Mutating a minibinder against a bacterial histidine kinase/HSP90-like ATPase domain-containing protein

Target sequence: MRYGKETKLGTSDVLDKSEEYFGEGGLGLELVSRDDCCISLVGGGGHVTVTVSEGEKTSVDLETREWDYHVKKFMADELK

Starting binder: GKPEIRMMEDENDKTRVKITNFSEEDAAKILAVVAKYAGMPVEELKAKRAKFFNQPGDIEFELEDEEYLGFDAMRELNKIARAA

The predicted pose of the binder on its target:
């Protein structure tokens, strides 16, 4: 499913938090790729893809299979 | 385009659900699931919460805080989206 939220965090901060939360130091998903707009992780038969864009606030788009609970928790806890 | 369910949070932490590219039948199934977990009849959900329609099968609606969709709802919605 796909999720969206705006945050005051900068784009690089969102990507950093995403890698920390979902990646090796957090949930243990494997980092597939990261660039200035996007991070993609895989694990547990599913994936998480986070896309950021600049604006008045940072727009964050999260697309996932199998990690919906953790994506919603990440949005609530980390994207303020 | 691909059938898709999006769950969006706005500045006031209100949840909006947008569905796109579903058949009318599958859109009706999605509304039934949302109405079930929101605790209201489907017709009330459509009348009070649907904000706009772009075409048949494209619906956006807003949920109040007490109408939050939990994981049971999300599981049912994912089944519909994967089957479409």
């Amino acid at each position: 499913m796909r999720y969206g939220k705006e945050t005051k965090l900068g784009t690089s901060d969102v990507l950093d938090k995403s890698e920390e939360y979902f990646g090796e130091g957090g949930l243990g998903l494997e980092l597939v790729s990261r660039d200035d707009c996007c991070i993609s992780l895989v694990g547990g038969g599913g994936h998480v893809t986070v896309t950021v864009s600049e604006g008045e606030k940072t727009s964050v788009d999260l697309e996932t299979r199998e990690w919906d609970y953790h994506v919603k928790k990440f949005m609530a806890d980390e994207l303020k | 385009g691909k059938p898709e369910i999006r769950m969006m949070e706005d500045e006031n932490d209100k949840t909006r659900v947008k569905i796109t590219n579903f058949s009318e039948e599958d859109a009706a199934k999605i509304l039934a699931v949302v109405a079930k977990y929101a605790g209201m009849p489907v017709e009330e959900l459509k009348a009070k919460r649907a904000k706009f329609f772009n075409q048949p099968g494209d619906i956006e609606f807003e949920l109040e805080d007490e109408e939050y969709l939990g994981f049971d709802a999300m599981r049912e919605l994912n089944k519909i989206a994967r089957a479409a």

All structures and effects on binding described here are computer predictions, not measurements.

What happens with glutamine in place of the binder's Ile5, glutamate in place of Arg6 and phenylalanine in place of Met7? In this first strand, Ile5 touches target Met1, Arg6 lies against the like-charged target Arg2, and Met7 touches target Met1 and Tyr3. The backbone here hydrogen-bonds to target Arg2 and Gly4. The mutant comes out behind the starting design in the prediction and has no reliable placement. The strand pairing may be disturbed, but no single mutation can be blamed.

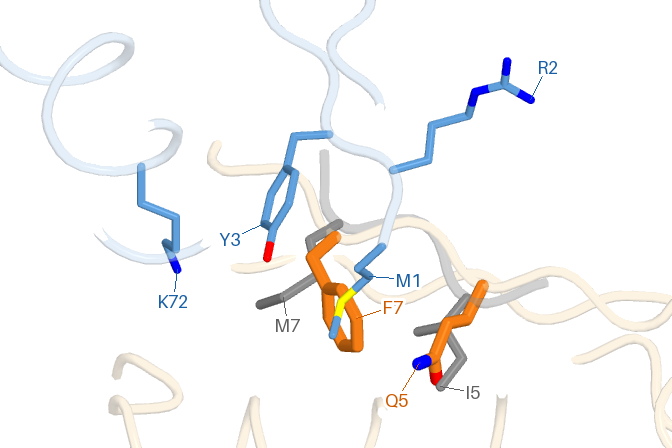
Phenylalanine in place of Met7 and glutamine in place of Ile5, overlaid on the earlier pose near target Met1, Arg2, Tyr3 and Lys72, with old side chains gray, new ones orange and target residues blue. In every panel, a dashed line is a polar contact in that particular model; the text goes by what most predictions agree on, which may be fewer bonds.

How does tyrosine in place of binder Met7 fare alone, taking over the spot against target Met1 and Tyr3? It scores below the starting design, and its position on the target is uncertain. A rigid ring may fit these surroundings less easily than flexible methionine.

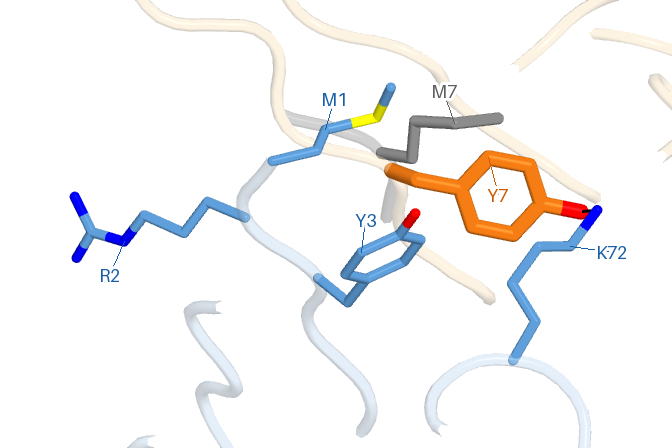
Tyrosine in place of Met7, with target Met1, Arg2, Tyr3 and Lys72.

What about leucine in place of binder Glu4, glutamine in place of Arg6 and phenylalanine in place of Leu69? Glu4 forms a salt bridge with target Arg2, Arg6 rests against that same arginine, and Leu69, in a loop, grazes target Lys72. Predicted affinity is lower, with no dependable pose. Losing the salt bridge could outweigh any relief of repulsion, though the mutations are not separated.

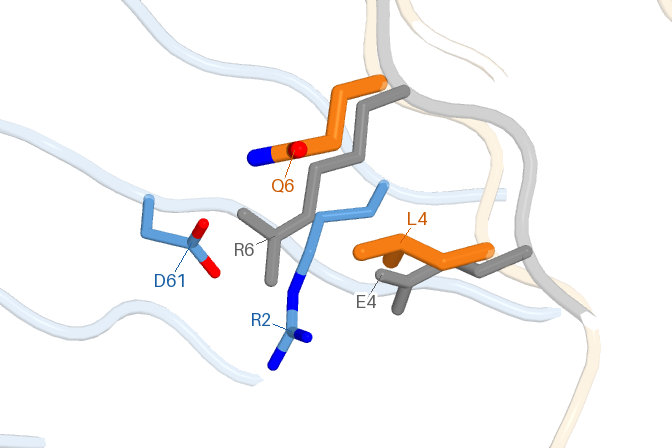
Leucine in place of Glu4 and glutamine in place of Arg6, overlaid on the earlier pose near target Arg2 and Asp61.

What follows from tryptophan in place of both binder Ile5 and Arg6, with alanine in place of Met74? The first two touch target Met1 and Arg2 respectively, while Met74, in the third helix, lies against target Met1, Tyr3, Asp68 and Lys72. The result is a predicted loss, and the complex is poorly defined. The large rings may crowd the strand, or alanine may leave a hollow.

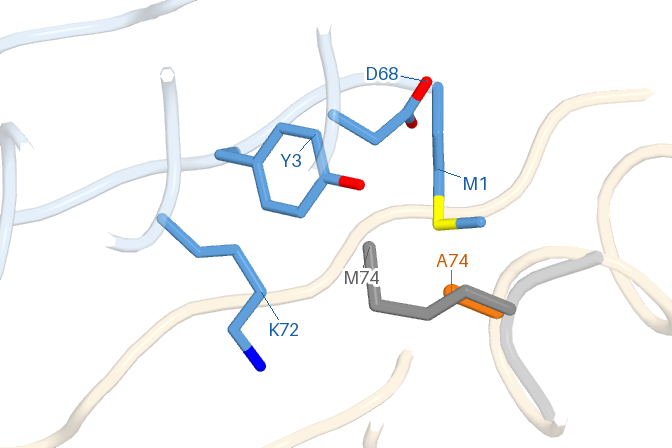
Alanine in place of Met74, overlaid on the earlier pose near target Met1, Tyr3, Asp68 and Lys72.

And leucine in place of binder Met74, the only change at that site among target Met1, Tyr3, Asp68 and Lys72? This mutant comes out ahead in the prediction and becomes the best design so far. Leu74 keeps those neighbors except Tyr3. Elsewhere, binder Leu77 reaches target Met1, and binder Glu9 gains a salt bridge with target Lys72. Leucine is hydrophobic like methionine but shorter and less flexible, which may let the helix settle more closely.

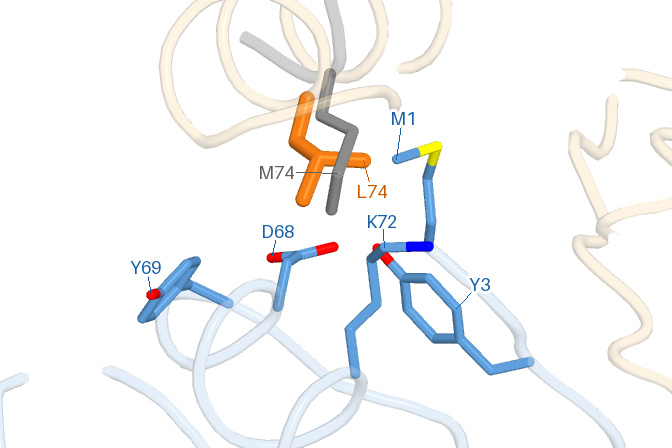
Leucine in place of Met74, with target Met1, Tyr3, Asp68, Tyr69 and Lys72.

With Leu74 present, what does tyrosine in place of binder Met7 do? The methionine still touches target Met1 and Tyr3. The mutant scores far below the best design so far and finds no convincing pose. Leu74 alone apparently does not prepare the site for the ring.

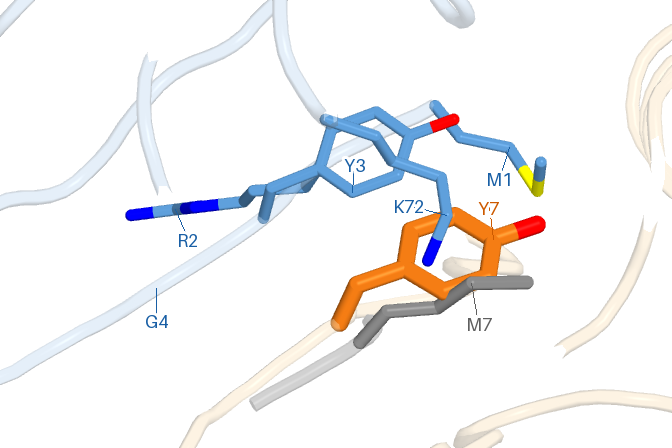
Tyrosine in place of Met7, overlaid on the earlier pose near target Met1, Arg2, Tyr3, Gly4 and Lys72.

How does the binder respond to threonine in place of Glu4, histidine in place of Leu74 and serine in place of Asn78? Glu4 pairs with target Arg2, and Leu74 touches target Met1, Asp68 and Lys72. Asn78, a helical turn along, touches target Met1 and hydrogen-bonds to target Asp68. Predicted affinity is much lower, and the docking is unreliable. The mutations remove a charge, make a hydrophobic site polar and shorten a hydrogen-bonding side chain, and any of these could matter.

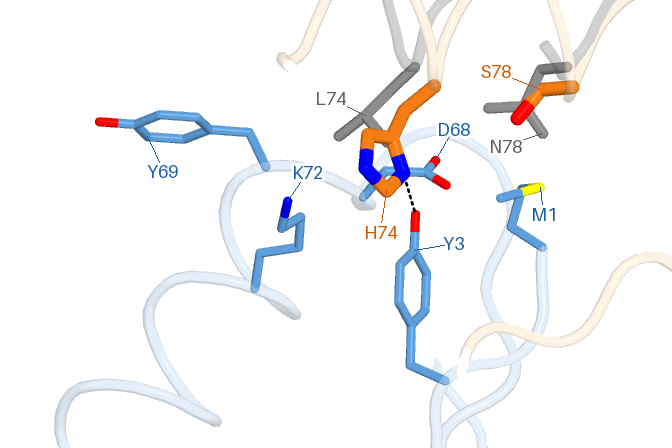
Histidine in place of Leu74 and serine in place of Asn78, with target Met1, Tyr3, Asp68, Tyr69 and Lys72.

What comes of tyrosine in place of binder Met7, together with lysine in place of Ala27 and leucine in place of Ala81? Met7 lies against target Met1 and Tyr3, while neither Ala27, in the first helix, nor Ala81, in the third, has a lasting target contact. The combination is predicted to boost binding, and all three mutations enter the best design so far.

Tyr7 keeps the backbone hydrogen bonds to target Arg2 and Gly4 and lies against target Tyr3, Lys72 and Met75. Leu81 touches target Met1, and Lys27 stays clear of the target. Binder Glu9 switches its salt bridge from target Lys72 to Lys5, binder Leu69 makes a backbone hydrogen bond to target Lys72, and binder Phe71 meets target Tyr69. Binder Glu4 packs less on target Arg2 but keeps its salt bridge. Since tyrosine alone is a predicted loss, it seems to need its company. Perhaps Leu81 supplies the Met1 contact that position 7 gives up, but no mutant isolates this.

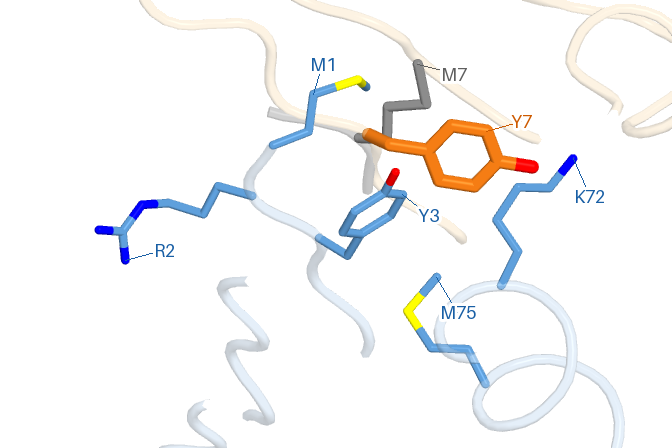
Tyrosine in place of Met7, with target Met1, Arg2, Tyr3, Lys72 and Met75.

What is the effect of glutamate in place of binder Arg82? This third-helix arginine forms a salt bridge with target Glu66 but also sits near the like-charged target Arg65. The reversal is predicted to diminish binding sharply, leaving no trustworthy pose. Pairing with the target's glutamate probably matters more than avoiding its arginine.

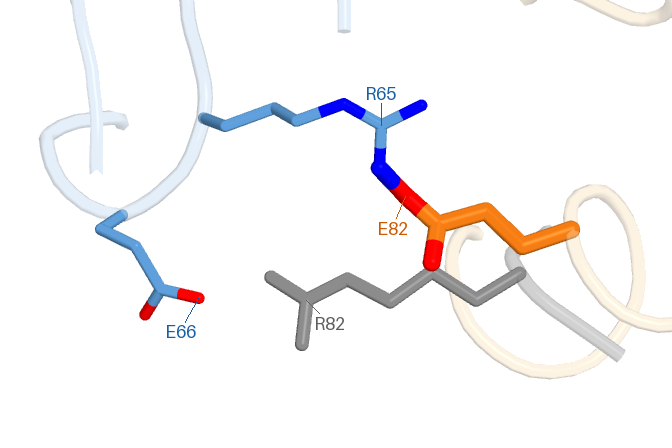
Glutamate in place of Arg82, with target Arg65 and Glu66.

How about tryptophan in place of binder Glu9, which hydrogen-bonds through its backbone to target Gly4 and forms a salt bridge with target Lys5? The mutant falls far behind in the prediction, with its placement in doubt. Tryptophan cannot balance the lysine's charge, and its bulk may disturb the end of the paired strands.

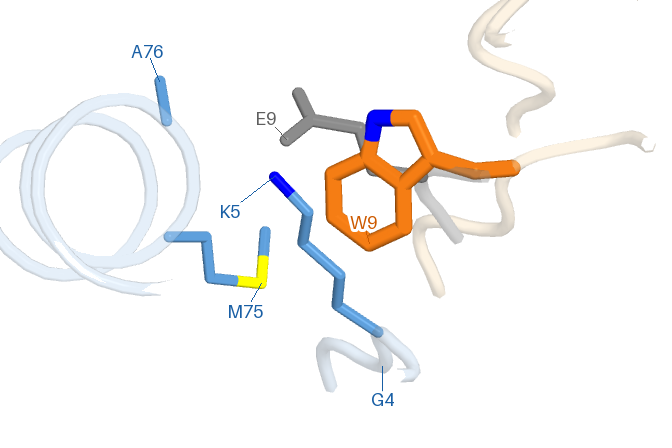
Tryptophan in place of Glu9, overlaid on the earlier pose near target Gly4, Lys5, Met75 and Ala76.

Where do methionine in place of binder Glu4, leucine in place of Tyr7 and arginine in place of Leu81 lead? Glu4 pairs with target Arg2, Tyr7 touches target Tyr3, Lys72 and Met75, and Leu81 touches target Met1. They give a large predicted loss and no settled complex. The missing salt bridge, the missing ring and a charge beside hydrophobic Met1 are all plausible causes.

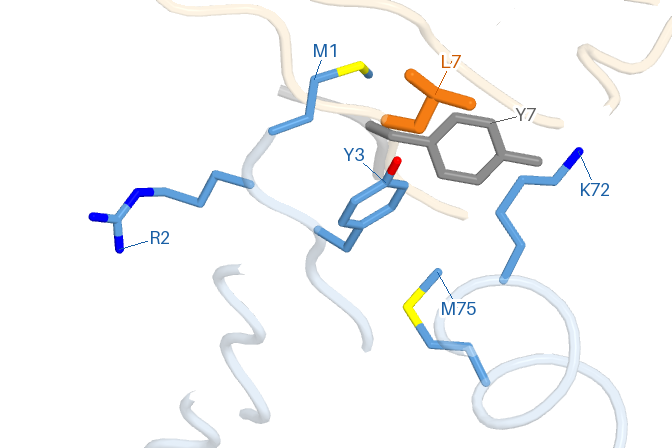
Leucine in place of Tyr7, overlaid on the earlier pose near target Met1, Arg2, Tyr3, Lys72 and Met75.

What does valine in place of binder Ile5 do? The isoleucine rests on target Met1, with its backbone bonded to target Arg2. Predicted affinity is far lower, and the pose is unreliable. Valine suits strands but is a carbon shorter, so this site may need a close fit.

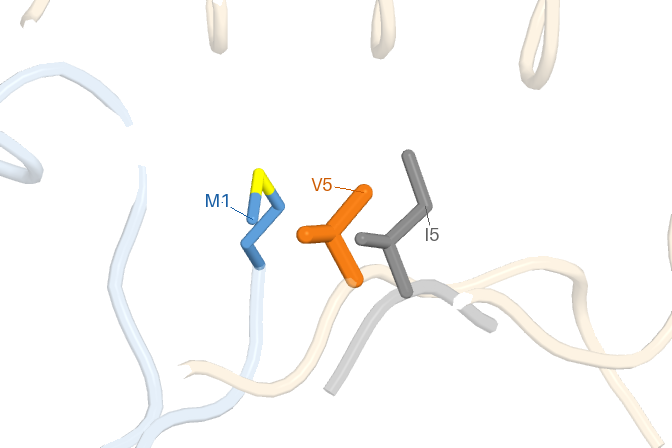
Valine in place of Ile5, overlaid on the earlier pose near target Met1.

And arginine in place of binder Met8, a strand residue that only brushes target Gly4? The mutant scores well below the best design so far and cannot be placed with confidence. So faint a contact does not explain this, although added positive charge may suit a target strand bearing Arg2 and Lys5 poorly.

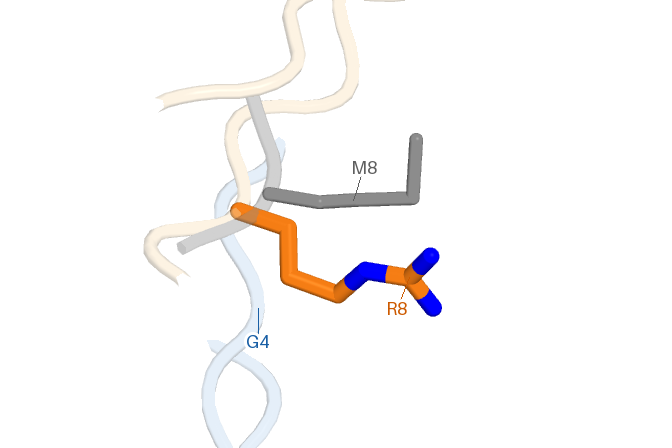
Arginine in place of Met8, overlaid on the earlier pose near target Gly4.

How does the binder fare with glutamine in place of Glu4, aspartate in place of Glu66 and tyrosine in place of Phe71? Glu4 pairs with target Arg2, and Phe71 touches target Tyr69. The binder's Glu66, in a loop, holds target Lys72 through packing, a salt bridge and a backbone hydrogen bond. The predicted loss is large, with no clear binding arrangement. Though conservative, the mutations remove a charge, shorten an acid's reach and add a hydroxyl, and their shares cannot be told apart.

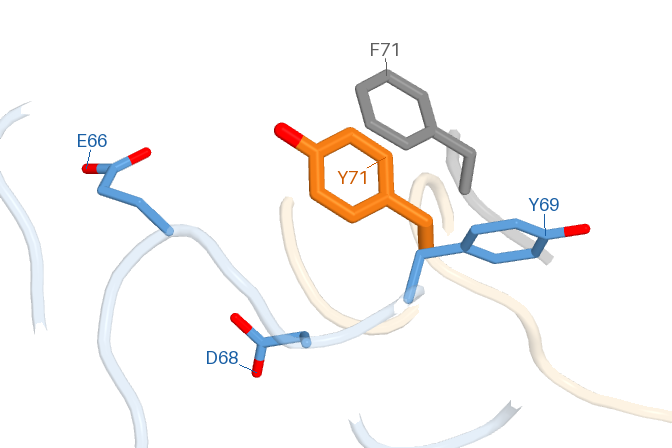
Tyrosine in place of Phe71, overlaid on the earlier pose near target Glu66, Asp68 and Tyr69.

What happens with serine in place of binder Glu11, a loop residue that forms a salt bridge with target Lys57? The mutation is predicted to diminish binding greatly, and the pose becomes uncertain. Serine is short and neutral, so lost charge attraction is a likely reason.

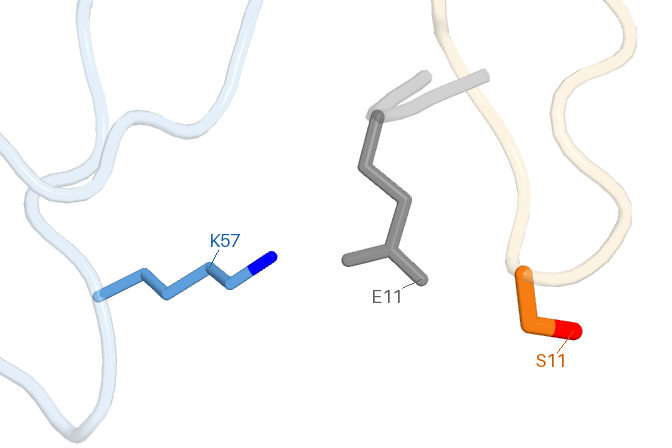
Serine in place of Glu11, overlaid on the earlier pose near target Lys57.

What about leucine in place of binder Ile5, setting a side chain of equal size against target Met1? It comes out far behind in the prediction, without a dependable pose. Taken with valine, this suggests that both size and branching matter.

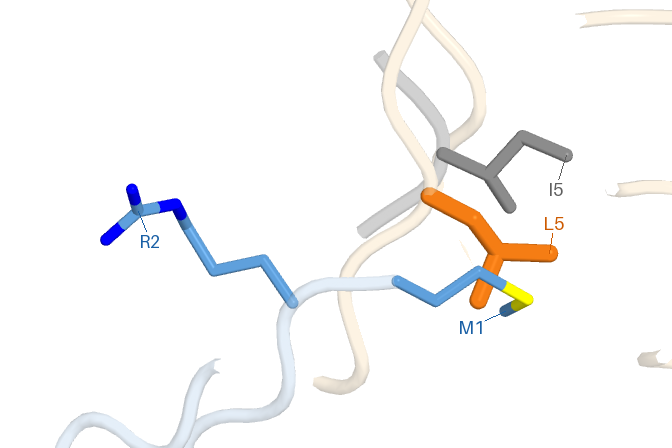
Leucine in place of Ile5, overlaid on the earlier pose near target Met1 and Arg2.

And methionine in place of binder Ile5, making that contact with target Met1 unbranched? Predicted affinity is much lower, and no firm placement emerges. Hydrophobicity alone seems insufficient, and isoleucine's particular shape may both brace the strand and fill the site.

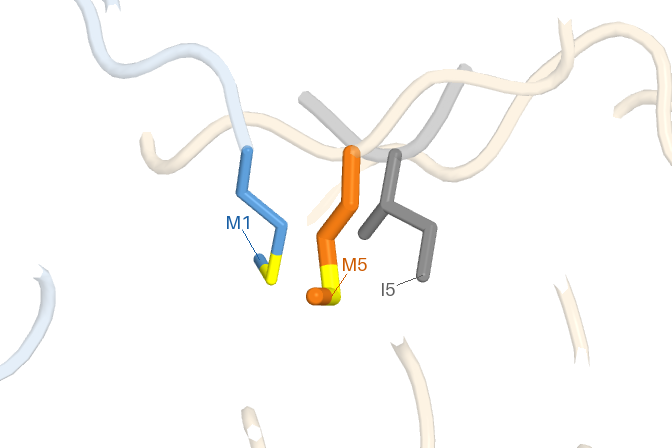
Methionine in place of Ile5, overlaid on the earlier pose near target Met1.

What is the effect of leucine in place of binder Ile19, a second-strand residue with no persistent target contact? It brings a predicted gain and is kept in the best design so far. Leu19 also stays away from the target, so its contacts offer no explanation. A change in the binder's internal packing is one possibility.

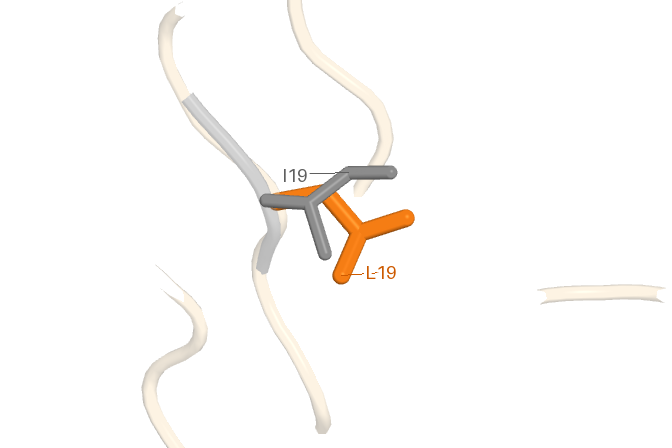
Leucine in place of Ile19, with no target residue close enough to be drawn.

How does lysine in place of binder Asn78 fare? The asparagine touches target Met1 and hydrogen-bonds to target Asp68. The mutant scores far below the best design so far. Lys78 does lie against Asp68 and form a salt bridge, but it no longer touches Met1. Binder Leu74 also loses target Asp68, and binder Glu66 loses its salt bridge and backbone hydrogen bond to target Lys72. The longer side chain may shift the binder, costing more than the new charge pair provides.

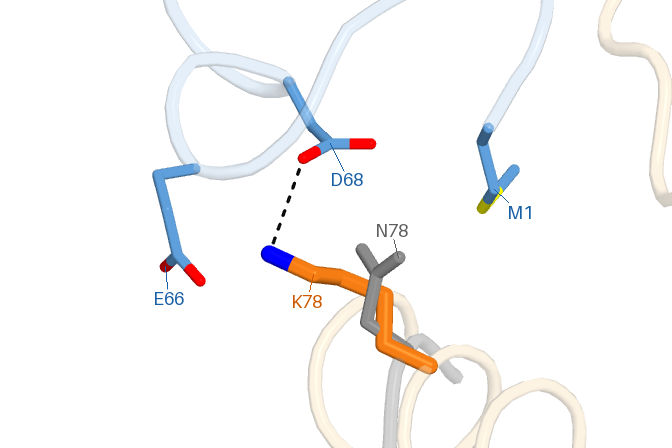
Lysine in place of Asn78, with target Met1, Glu66 and Asp68.

The best design overall carries Tyr7, Leu19, Lys27, Leu74 and Leu81. It comes out far ahead of the start in the prediction, with a confidently modelled interface.

Final binder: GKPEIRYMEDENDKTRVKLTNFSEEDKAKILAVVAKYAGMPVEELKAKRAKFFNQPGDIEFELEDEEYLGFDALRELNKILRAA

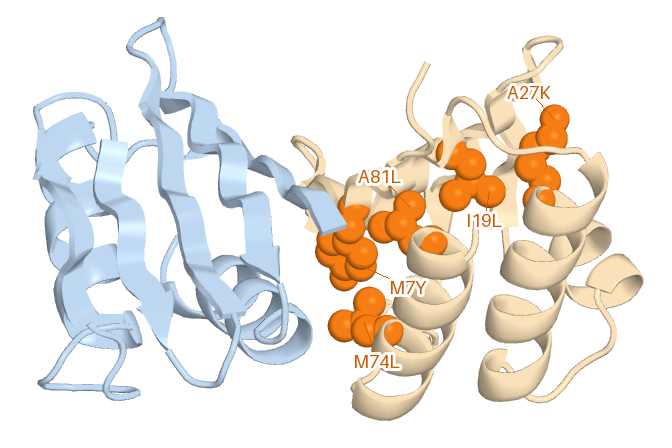
The whole final complex, with the target pale blue, the binder pale orange and side chains that differ from the start as orange spheres.

For this target, the predictions favor a binder strand paired with the backbone of target Arg2 and Gly4, backed by a helix that helps enclose target Met1. On the binder, that means isoleucine at 5, leucine at 74 and a compact hydrogen-bonding asparagine at 78, facing target Asp68. Phe71 meets target Tyr69. Tyrosine at 7 covers target Tyr3, Lys72 and Met75, but is favored only alongside Leu81 and Lys27. Away from the interface, leucine is preferred at 19.

Around this core, the predictions favor complementary charges. Binder Glu9 pairs with target Lys5, and binder Arg82 with target Glu66. Binder Glu4 and Glu66 pair with target Arg2 and Lys72, though neither is tested alone. Glutamate is also preferred to serine at 11, even though its bridge to target Lys57 is not among the final contacts. The predictions argue against removing or reversing these charges, putting arginine at 8, swapping Ile5 even for a close relative, or using lysine at 78 to gain a salt bridge at the expense of neighboring contacts.